User: The target is 2-amino-4-hydroxy-6-hydroxymethyldihydropteridine pyrophosphokinase, a folate biosynthesis enzyme, from an Opitutae bacterium.

Target sequence: MSADVYIGLGANLGNPLTTFEKCLPLIEGYSQIISRSRIYRSAPYGFVDQPSFINAAIRIETNLPPLDLLKKLQETEKNLGKKVIRKNGPRVIDLDLLLYDELSLENDDLVIPHPRILDRDFVLLPLLDLNPELSHPFWAPKTLKSALSGLQQKFVENDPEPW

Starting minibinder, 70 residues: EVDHDEFYEEHRAFSRQLSRAAKAGAPASELRRILRRWAREQRRRFRGNPALQALVRLFARQLRQFYLGE

Computed backbone of the complex, before any changes:
């Protein structure tokens, strides 16, 4: 049985859009990409002395269980470059497992739904591109739209670009 | 509203508890027993709330599948 999965992408080192493009064939090695969001440029979170990020999300289908998928995503990150040297600092690539069907789970290896989804415009906006009606039982009664409207801090800087 | 937030926090805590028991090597029969007891307790606690009753059943099934393959 295939799972309906949402992956967040973020990068601000090198050529981030090229890095996003390189992710797609690697991810297709273990999933089927259903759709892609637009590309959003955002101010850095935390450590402000670094380049702006681009963020996007993809919707995929996979037969991999959640932990196996997470390991594949981590392998893909490594194939594309070095990991973050500094906490909240510059990134070659982050691939975040945001949602896996309606799974709700928290342990040392995996927290899903991803804990920052409802708090970050650079996560909410790409998810809205993929599925405006996307929901999860833990979010009720909040929707992606109501969460976005309620944000006190905004990081997305410009109009999004097509992907 | 209050009940939903309360259940959410208890589910997160229980998910971590079940994970620790699994890592400590608890046998499948013990994990299954712990999960069934928790689910019954939550259904009883929230018996006036059909939506939470459904969520308890859903999340218990998810944890059972994840840790026990059932």
């Amino acid at each position: 049985m295939s799972a309906d999965v949402y992956i967040g992408l973020g990068a601000n080192l090198g050529n981030p859009l090229t890095t996003f493009e390189k992710c797609l064939p690697l991810i297709e090695g273990y999933s089927q990409i259903i759709s892609r969001s637009r590309i959003y440029r955002s101010a850095p979170y935390g450590f402000v002395d670094q380049p702006s990020f681009i963020n996007a999300a993809i919707r995929i289908e996979t037969n991999l269980p959640p932990l196996d998928l997470l390991k594949k995503l981590q392998e893909t990150e490594k194939n594309l470059g070095k990991k973050v040297i500094r906490k909240n600092g510059p990134r070659v690539i982050d691939l975040d497992l945001l949602l896996y069907d309606e799974l709700s789970l928290e342990n040392d290896d995996l927290v899903i739904p991803h804990p920052r989804i409802l708090d970050r415009d650079f996560v909410l906006l790409p998810l809205l591109d993929l599925n405006p009606e996307l929901s999860h039982p833990f979010w009720a009664p909040k929707t992606l739209k109501s969460a976005l409207s309620g944000l006190q801090q905004k990081f997305v800087e410009n109009d999004p670009e097509p992907w | 509203e209050v009940d939903h937030d309360e259940f959410y926090e208890e589910h997160r805590a229980f998910s971590r508890q079940l994970s620790r028991a699994a890592k400590a090597g608890a046998p499948a029969s013990e994990l299954r027993r712990i999960l069934r007891r928790w689910a019954r307790e939550q259904r009883r606690r929230f018996r006036g709330n059909p939506a939470l009753q459904a969520l308890v059943r859903l999340f218990a099934r998810q944890l059972r599948q994840f840790y026990l393959g059932e």

Where does the binder sit?

Advisor: Its first and third helices lie against the target's E102 to D108, a stretch of strand and loop with acidic and greasy side chains, and a neighbouring patch around P137 and F138. All structures and binding outcomes here are computed, not measured.

User: The binder's F66, in helix 3, rests against the target's L67 and L105. Does F66Y make a better or a worse binder?

Advisor: Neither; it is predicted to stay comparable. Y66 keeps L105 but loses L67, while the binder's H11 settles against S104. The added hydroxyl seems to offer little beside these leucines, and the starting design remains the incumbent.

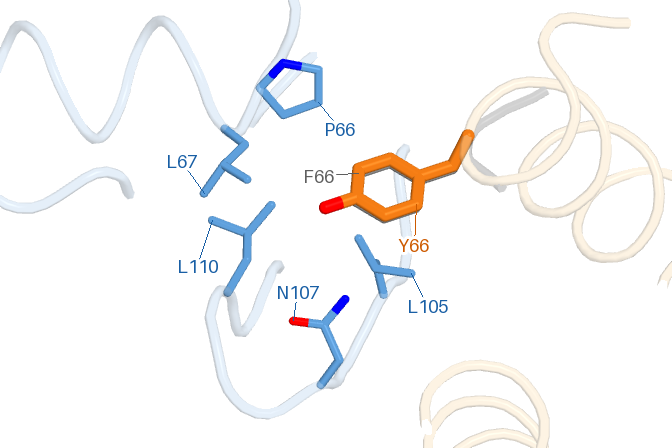
F66Y near the target's L67 and L105, with the old side chain gray, the new one orange and target residues blue. The close-ups each come from a single predicted structure, whose polar contacts are dashed; the text goes by what most predictions agree on, which may be fewer bonds.

User: The binder's R12, in helix 1, forms a salt bridge with E106, and its F59, in helix 3, contacts S104, P137 and F138. Is R12K with F59L a help, a hindrance or neither?

Advisor: Neither, really, by prediction, so the incumbent stays. K12 touches E106 without the bridge, L59 keeps only F138, and the binder's L55 also reaches F138. Preserving positive charge and hydrophobic character may be what makes the pair tolerable.

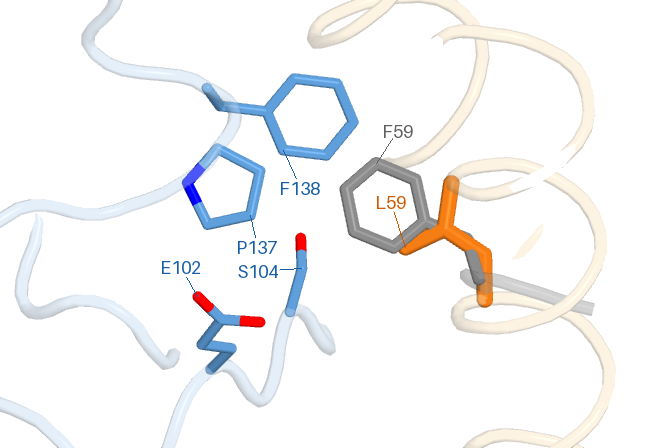
F59L beside the target's S104, P137 and F138.

User: In helix 3, L58 grazes the target's E102, while Q62 hydrogen-bonds to the backbone of E102 and S104 and leans on L103. Is the design with L58R and Q62L predicted to be the better binder?

Advisor: No, it is predicted far worse and is dropped. No reliable bound arrangement emerges. Leucine cannot make glutamine's hydrogen bonds, a plausible cause, but this design cannot separate the two swaps.

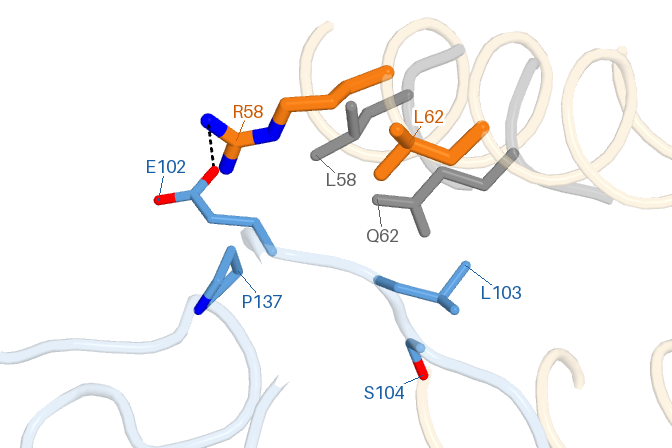
L58R and Q62L near the target's E102, L103, S104 and P137.

User: Does Q62D alone, at that same backbone-binding glutamine, reduce affinity?

Advisor: Yes, predicted affinity falls sharply, and the binder cannot be placed with confidence. Aspartate is shorter, lacks the amide that donates hydrogen bonds, and brings negative charge near the target's E102. Any of these could matter, and Q62 stays.

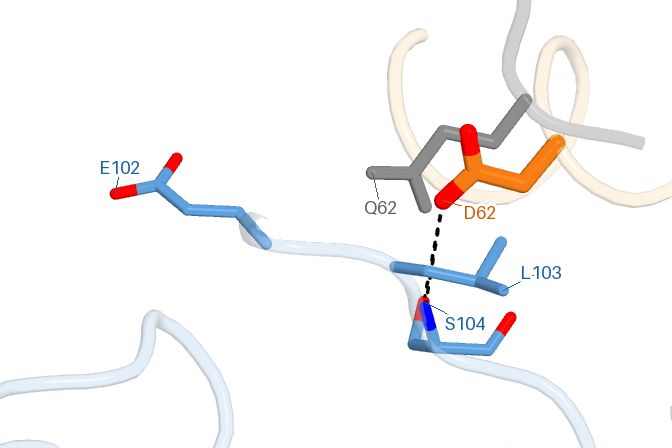
Q62D beside the target's E102, L103 and S104.

User: The binder's Y8, in helix 1, lies against F138. With Y8R, is the complex more or less stable?

Advisor: More stable, as modelled, and this design becomes the incumbent. R8 still touches F138 and adds hydrogen bonds to the backbone of F138 and A140. Its long reach and hydrogen-donating tip probably suit the carbonyls there. Elsewhere, the binder's H4 meets A140 and its L58 meets P137, while H11 trades a hydrogen bond to the S104 side chain for simple contact.

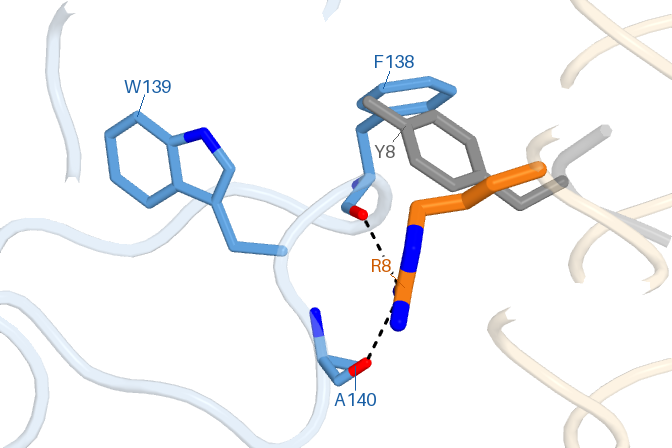
Y8R beside the target's F138, W139 and A140.

User: The binder's E1, at its loose end, brushes P141. Its H11, in helix 1, hydrogen-bonds to the S104 backbone and touches S104 and F138. Could E1D with H11F weaken the interaction?

Advisor: Unlikely; the pair is predicted to strengthen it, and both join R8 in the incumbent. D1 still only brushes P141. F11 gives up the hydrogen bond but contacts S104, L105 and F138, and the binder's R12 gains F138. A greasy ring between L105 and F138 is an appealing explanation, though neither swap is tested alone.

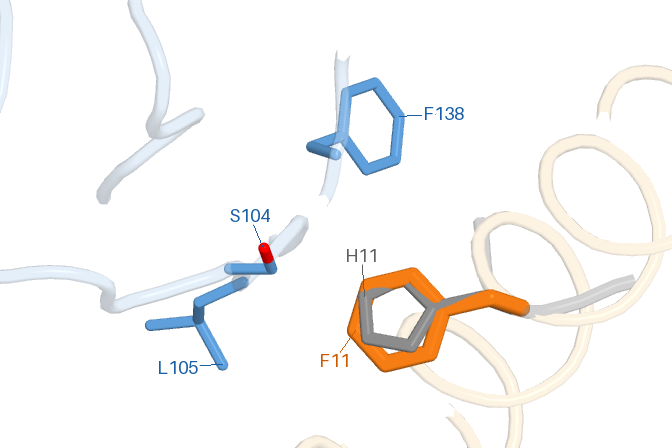
H11F among the target's S104, L105 and F138.

User: The binder's S15, in helix 1, sits against E106 and hydrogen-bonds to its backbone. Does S15D give a better or a worse binder?

Advisor: A far worse one, by prediction, with no trustworthy docking. Aspartate probably crowds a spot suited to a small hydroxyl and puts an acid next to the acidic E106. The incumbent keeps S15.

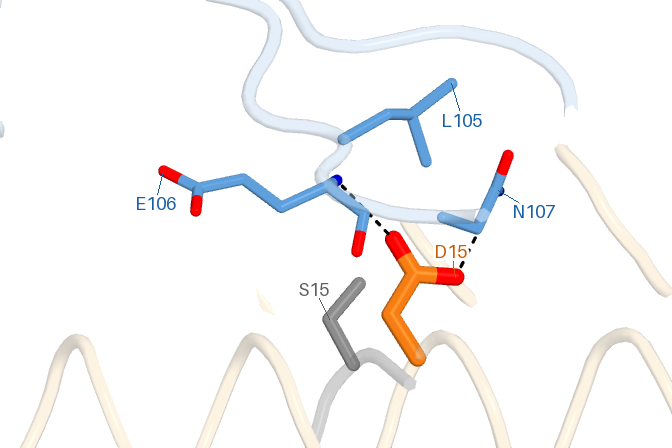
S15D beside the target's L105, E106 and N107.

User: R8 touches F138 and bonds to the backbone of F138 and A140. R16, also in helix 1, lies along E106 and forms salt bridges with E106 and D108. What is your verdict on R8Y with R16L?

Advisor: A large predicted hindrance, so neither is kept. Y8 touches F138 and bonds to the backbone of P137 and F138, but misses A140. L16 contacts E106 and N107 without salt bridges. The binder's R20 picks up D108, while its R12 loses F138. Removing either arginine could be responsible.

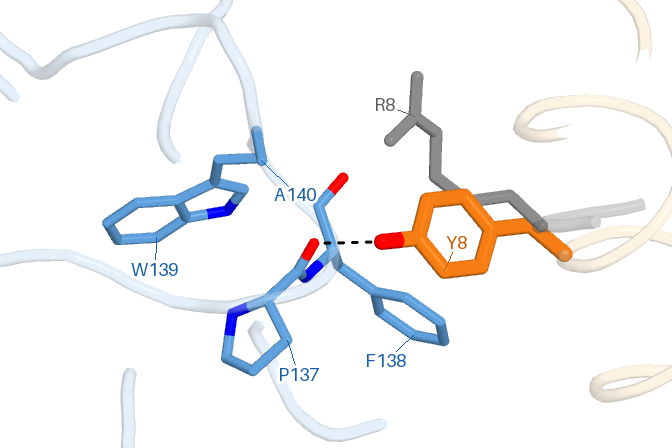
R8Y near the target's P137, F138 and A140.

User: The binder's R12 now rests against E106 and F138, and F59 against S104, P137 and F138. Is R12M with F59M predicted to bind better?

Advisor: No, far worse, and the incumbent holds. M12 keeps the same partners, and M59 loses only P137. Such modest contact changes hardly explain the drop. Losing positive charge near E106 or the rigid ring may contribute.

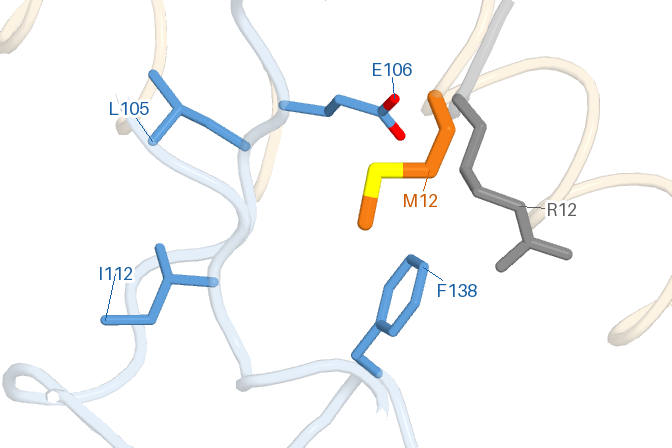
R12M near the target's E106 and F138.

User: S15 bonds to the E106 backbone, and K23, further along helix 1, forms a salt bridge with D108. Does S15D with K23Q reduce affinity?

Advisor: Yes, predicted affinity drops steeply, again without a dependable bound structure. Both are discarded. S15D does this by itself, so the result says little about K23Q.

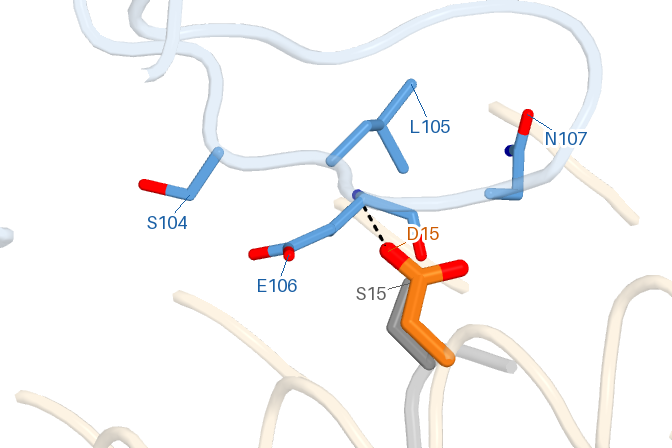
S15D near the target's S104, L105, E106 and N107.

User: R16 bridges to E106 and D108. Y67, in helix 3, leans on L105 and hydrogen-bonds to N107. With R16H and Y67E, is the complex more or less stable?

Advisor: Much less stable in the prediction, so the incumbent stands. H16 touches E106 and N107 and has a backbone-to-backbone hydrogen bond with E106, but no salt bridges. E67 keeps the N107 bond and loses L105, and the binder's K23 switches from D108 to D109. Both swaps make the binder less positive against an acidic surface, which may be the trouble, but their shares are unknown.

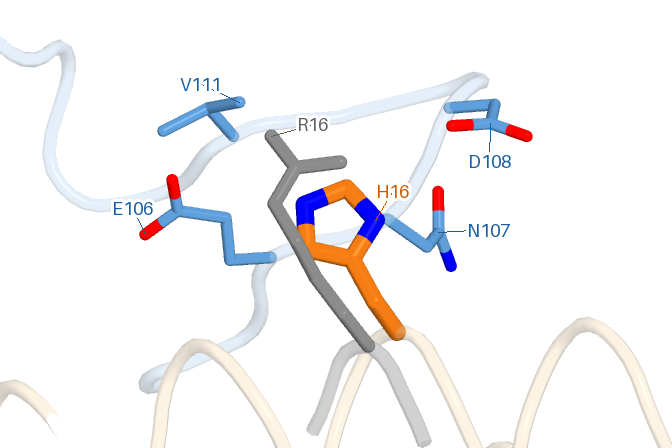
R16H beside the target's E106, N107 and D108.

User: Could R8E weaken the interaction, given R8's contact with F138 and its bonds to the F138 and A140 backbone?

Advisor: Yes, it is expected to weaken it greatly. E8 still touches F138, but the hydrogen bonds vanish, presumably because a carboxylate cannot donate to backbone carbonyls. R8 stays.

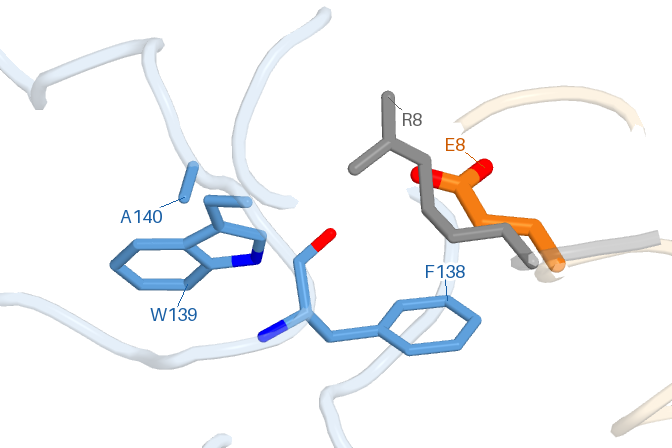
R8E beside the target's F138, W139 and A140.

User: F66 still contacts L67 and L105. In the present incumbent, does F66Y make a better or a worse binder?

Advisor: Neither; predicted binding is again comparable, and F66 stays. Y66 holds L105 and lets go of the target's L67, suggesting that either ring will serve.

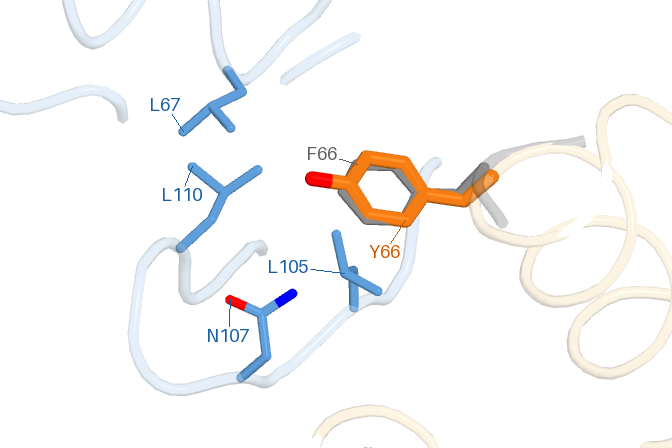
F66Y near the target's L67, L105 and N107.

User: And R8Y by itself, replacing the arginine that bonds to F138 and A140: help, hindrance or neither?

Advisor: A large hindrance, as computed, and it is not kept. Y8 touches F138 and bonds to the P137 backbone instead, while the binder's F11 loses L105. Tyrosine apparently cannot reproduce arginine's hold on this backbone. This swap is enough to account for the earlier drop with R16L, leaving that swap's own effect unknown.

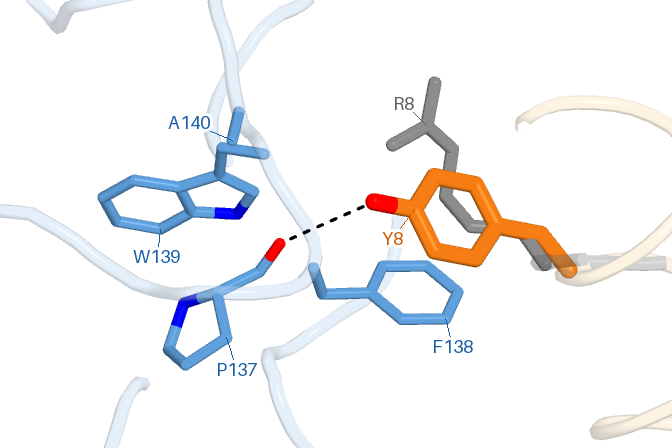
R8Y beside the target's P137, F138 and A140.

User: Q62 still bonds to the E102 and S104 backbone and touches L103. Is Q62L alone predicted to be the better binder?

Advisor: No, it is predicted far worse, so Q62 remains. L62 only skims E102 and S104. Together with the aspartate result, this suggests that the position needs glutamine's combination of reach and hydrogen bonding.

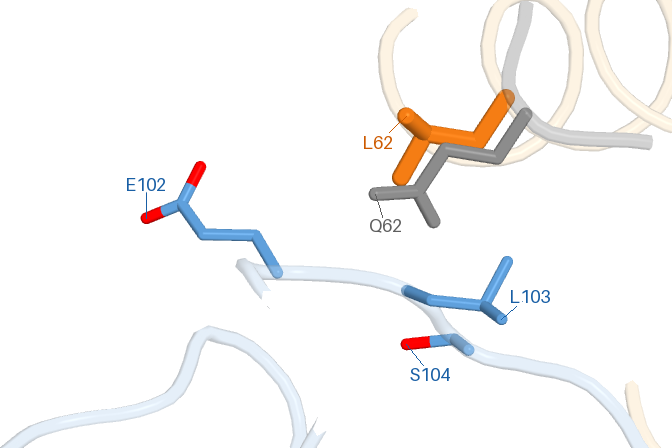
Q62L near the target's E102, L103 and S104.

User: F59 lies against S104, P137 and F138. Does F59Q reduce affinity?

Advisor: Yes, it lowers predicted affinity, though less drastically, and the incumbent keeps F59. Q59 gains a hydrogen bond to S104 but loses P137 and F138. The polar bond seems a poor exchange for covering that hydrophobic patch.

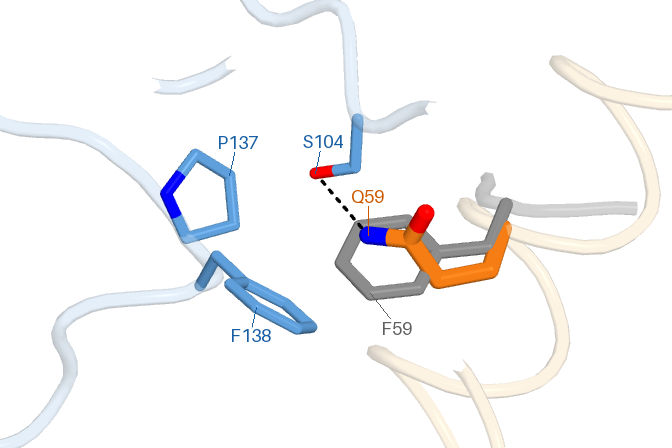
F59Q beside the target's S104, P137 and F138.

User: The binder's H4, early in helix 1, touches A140. With H4Y, is the complex more or less stable?

Advisor: More stable, by prediction, and Y4 enters the incumbent. It keeps A140 and extends to P141. The larger ring probably covers more nonpolar surface, and aromatic rings often sit well against proline.

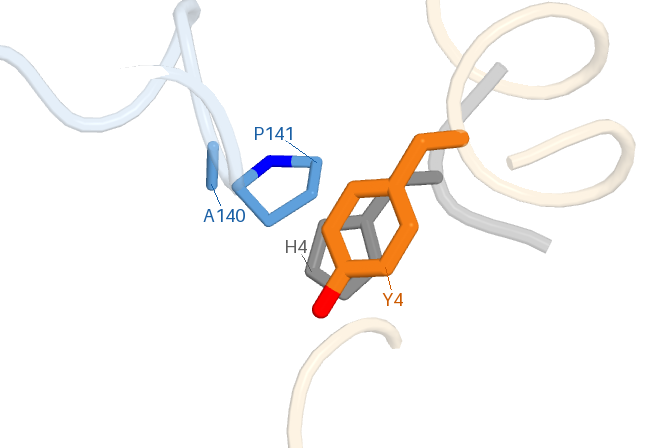
H4Y beside the target's A140 and P141.

User: Which design is best overall, and what does this target want?

Advisor: That last one, carrying E1D, H4Y, Y8R and H11F. It is predicted to bind far better than the start, with a confidently modelled interface.

Final sequence: DVDYDEFREEFRAFSRQLSRAAKAGAPASELRRILRRWAREQRRRFRGNPALQALVRLFARQLRQFYLGE

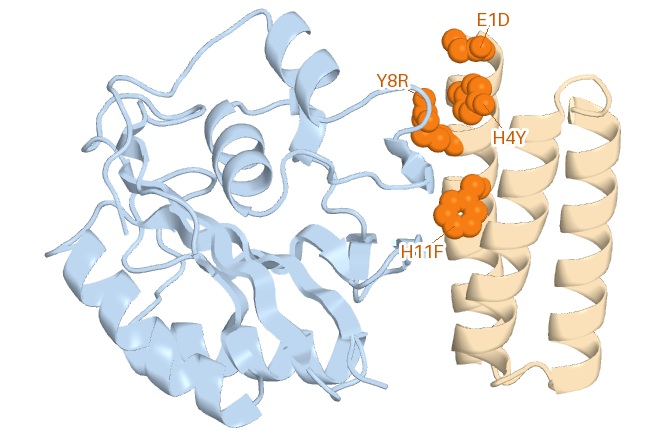
The final complex, with the target pale blue, the binder pale orange and side chains that differ from the start as orange spheres.

The predictions favor side chains that hydrogen-bond to the target's backbone: the binder's R8 to F138 and A140, S15 to E106, and Q62 to E102 and S104. Around these they favor hydrophobic cover, with Y4 over A140 and P141, F59 over P137 and F138, and either F or Y at 66 against L105. F11, between L105 and F138, fits this picture, although its gain comes paired with E1D.

The best design also keeps R12, R16 and K23 facing the acidic E106 and D108, and Y67 on L105 and N107, but these positions are only tested in paired swaps. The predictions argue against acids at binder positions 8, 15 and 62, tyrosine at 8, leucine at 62 and glutamine at 59.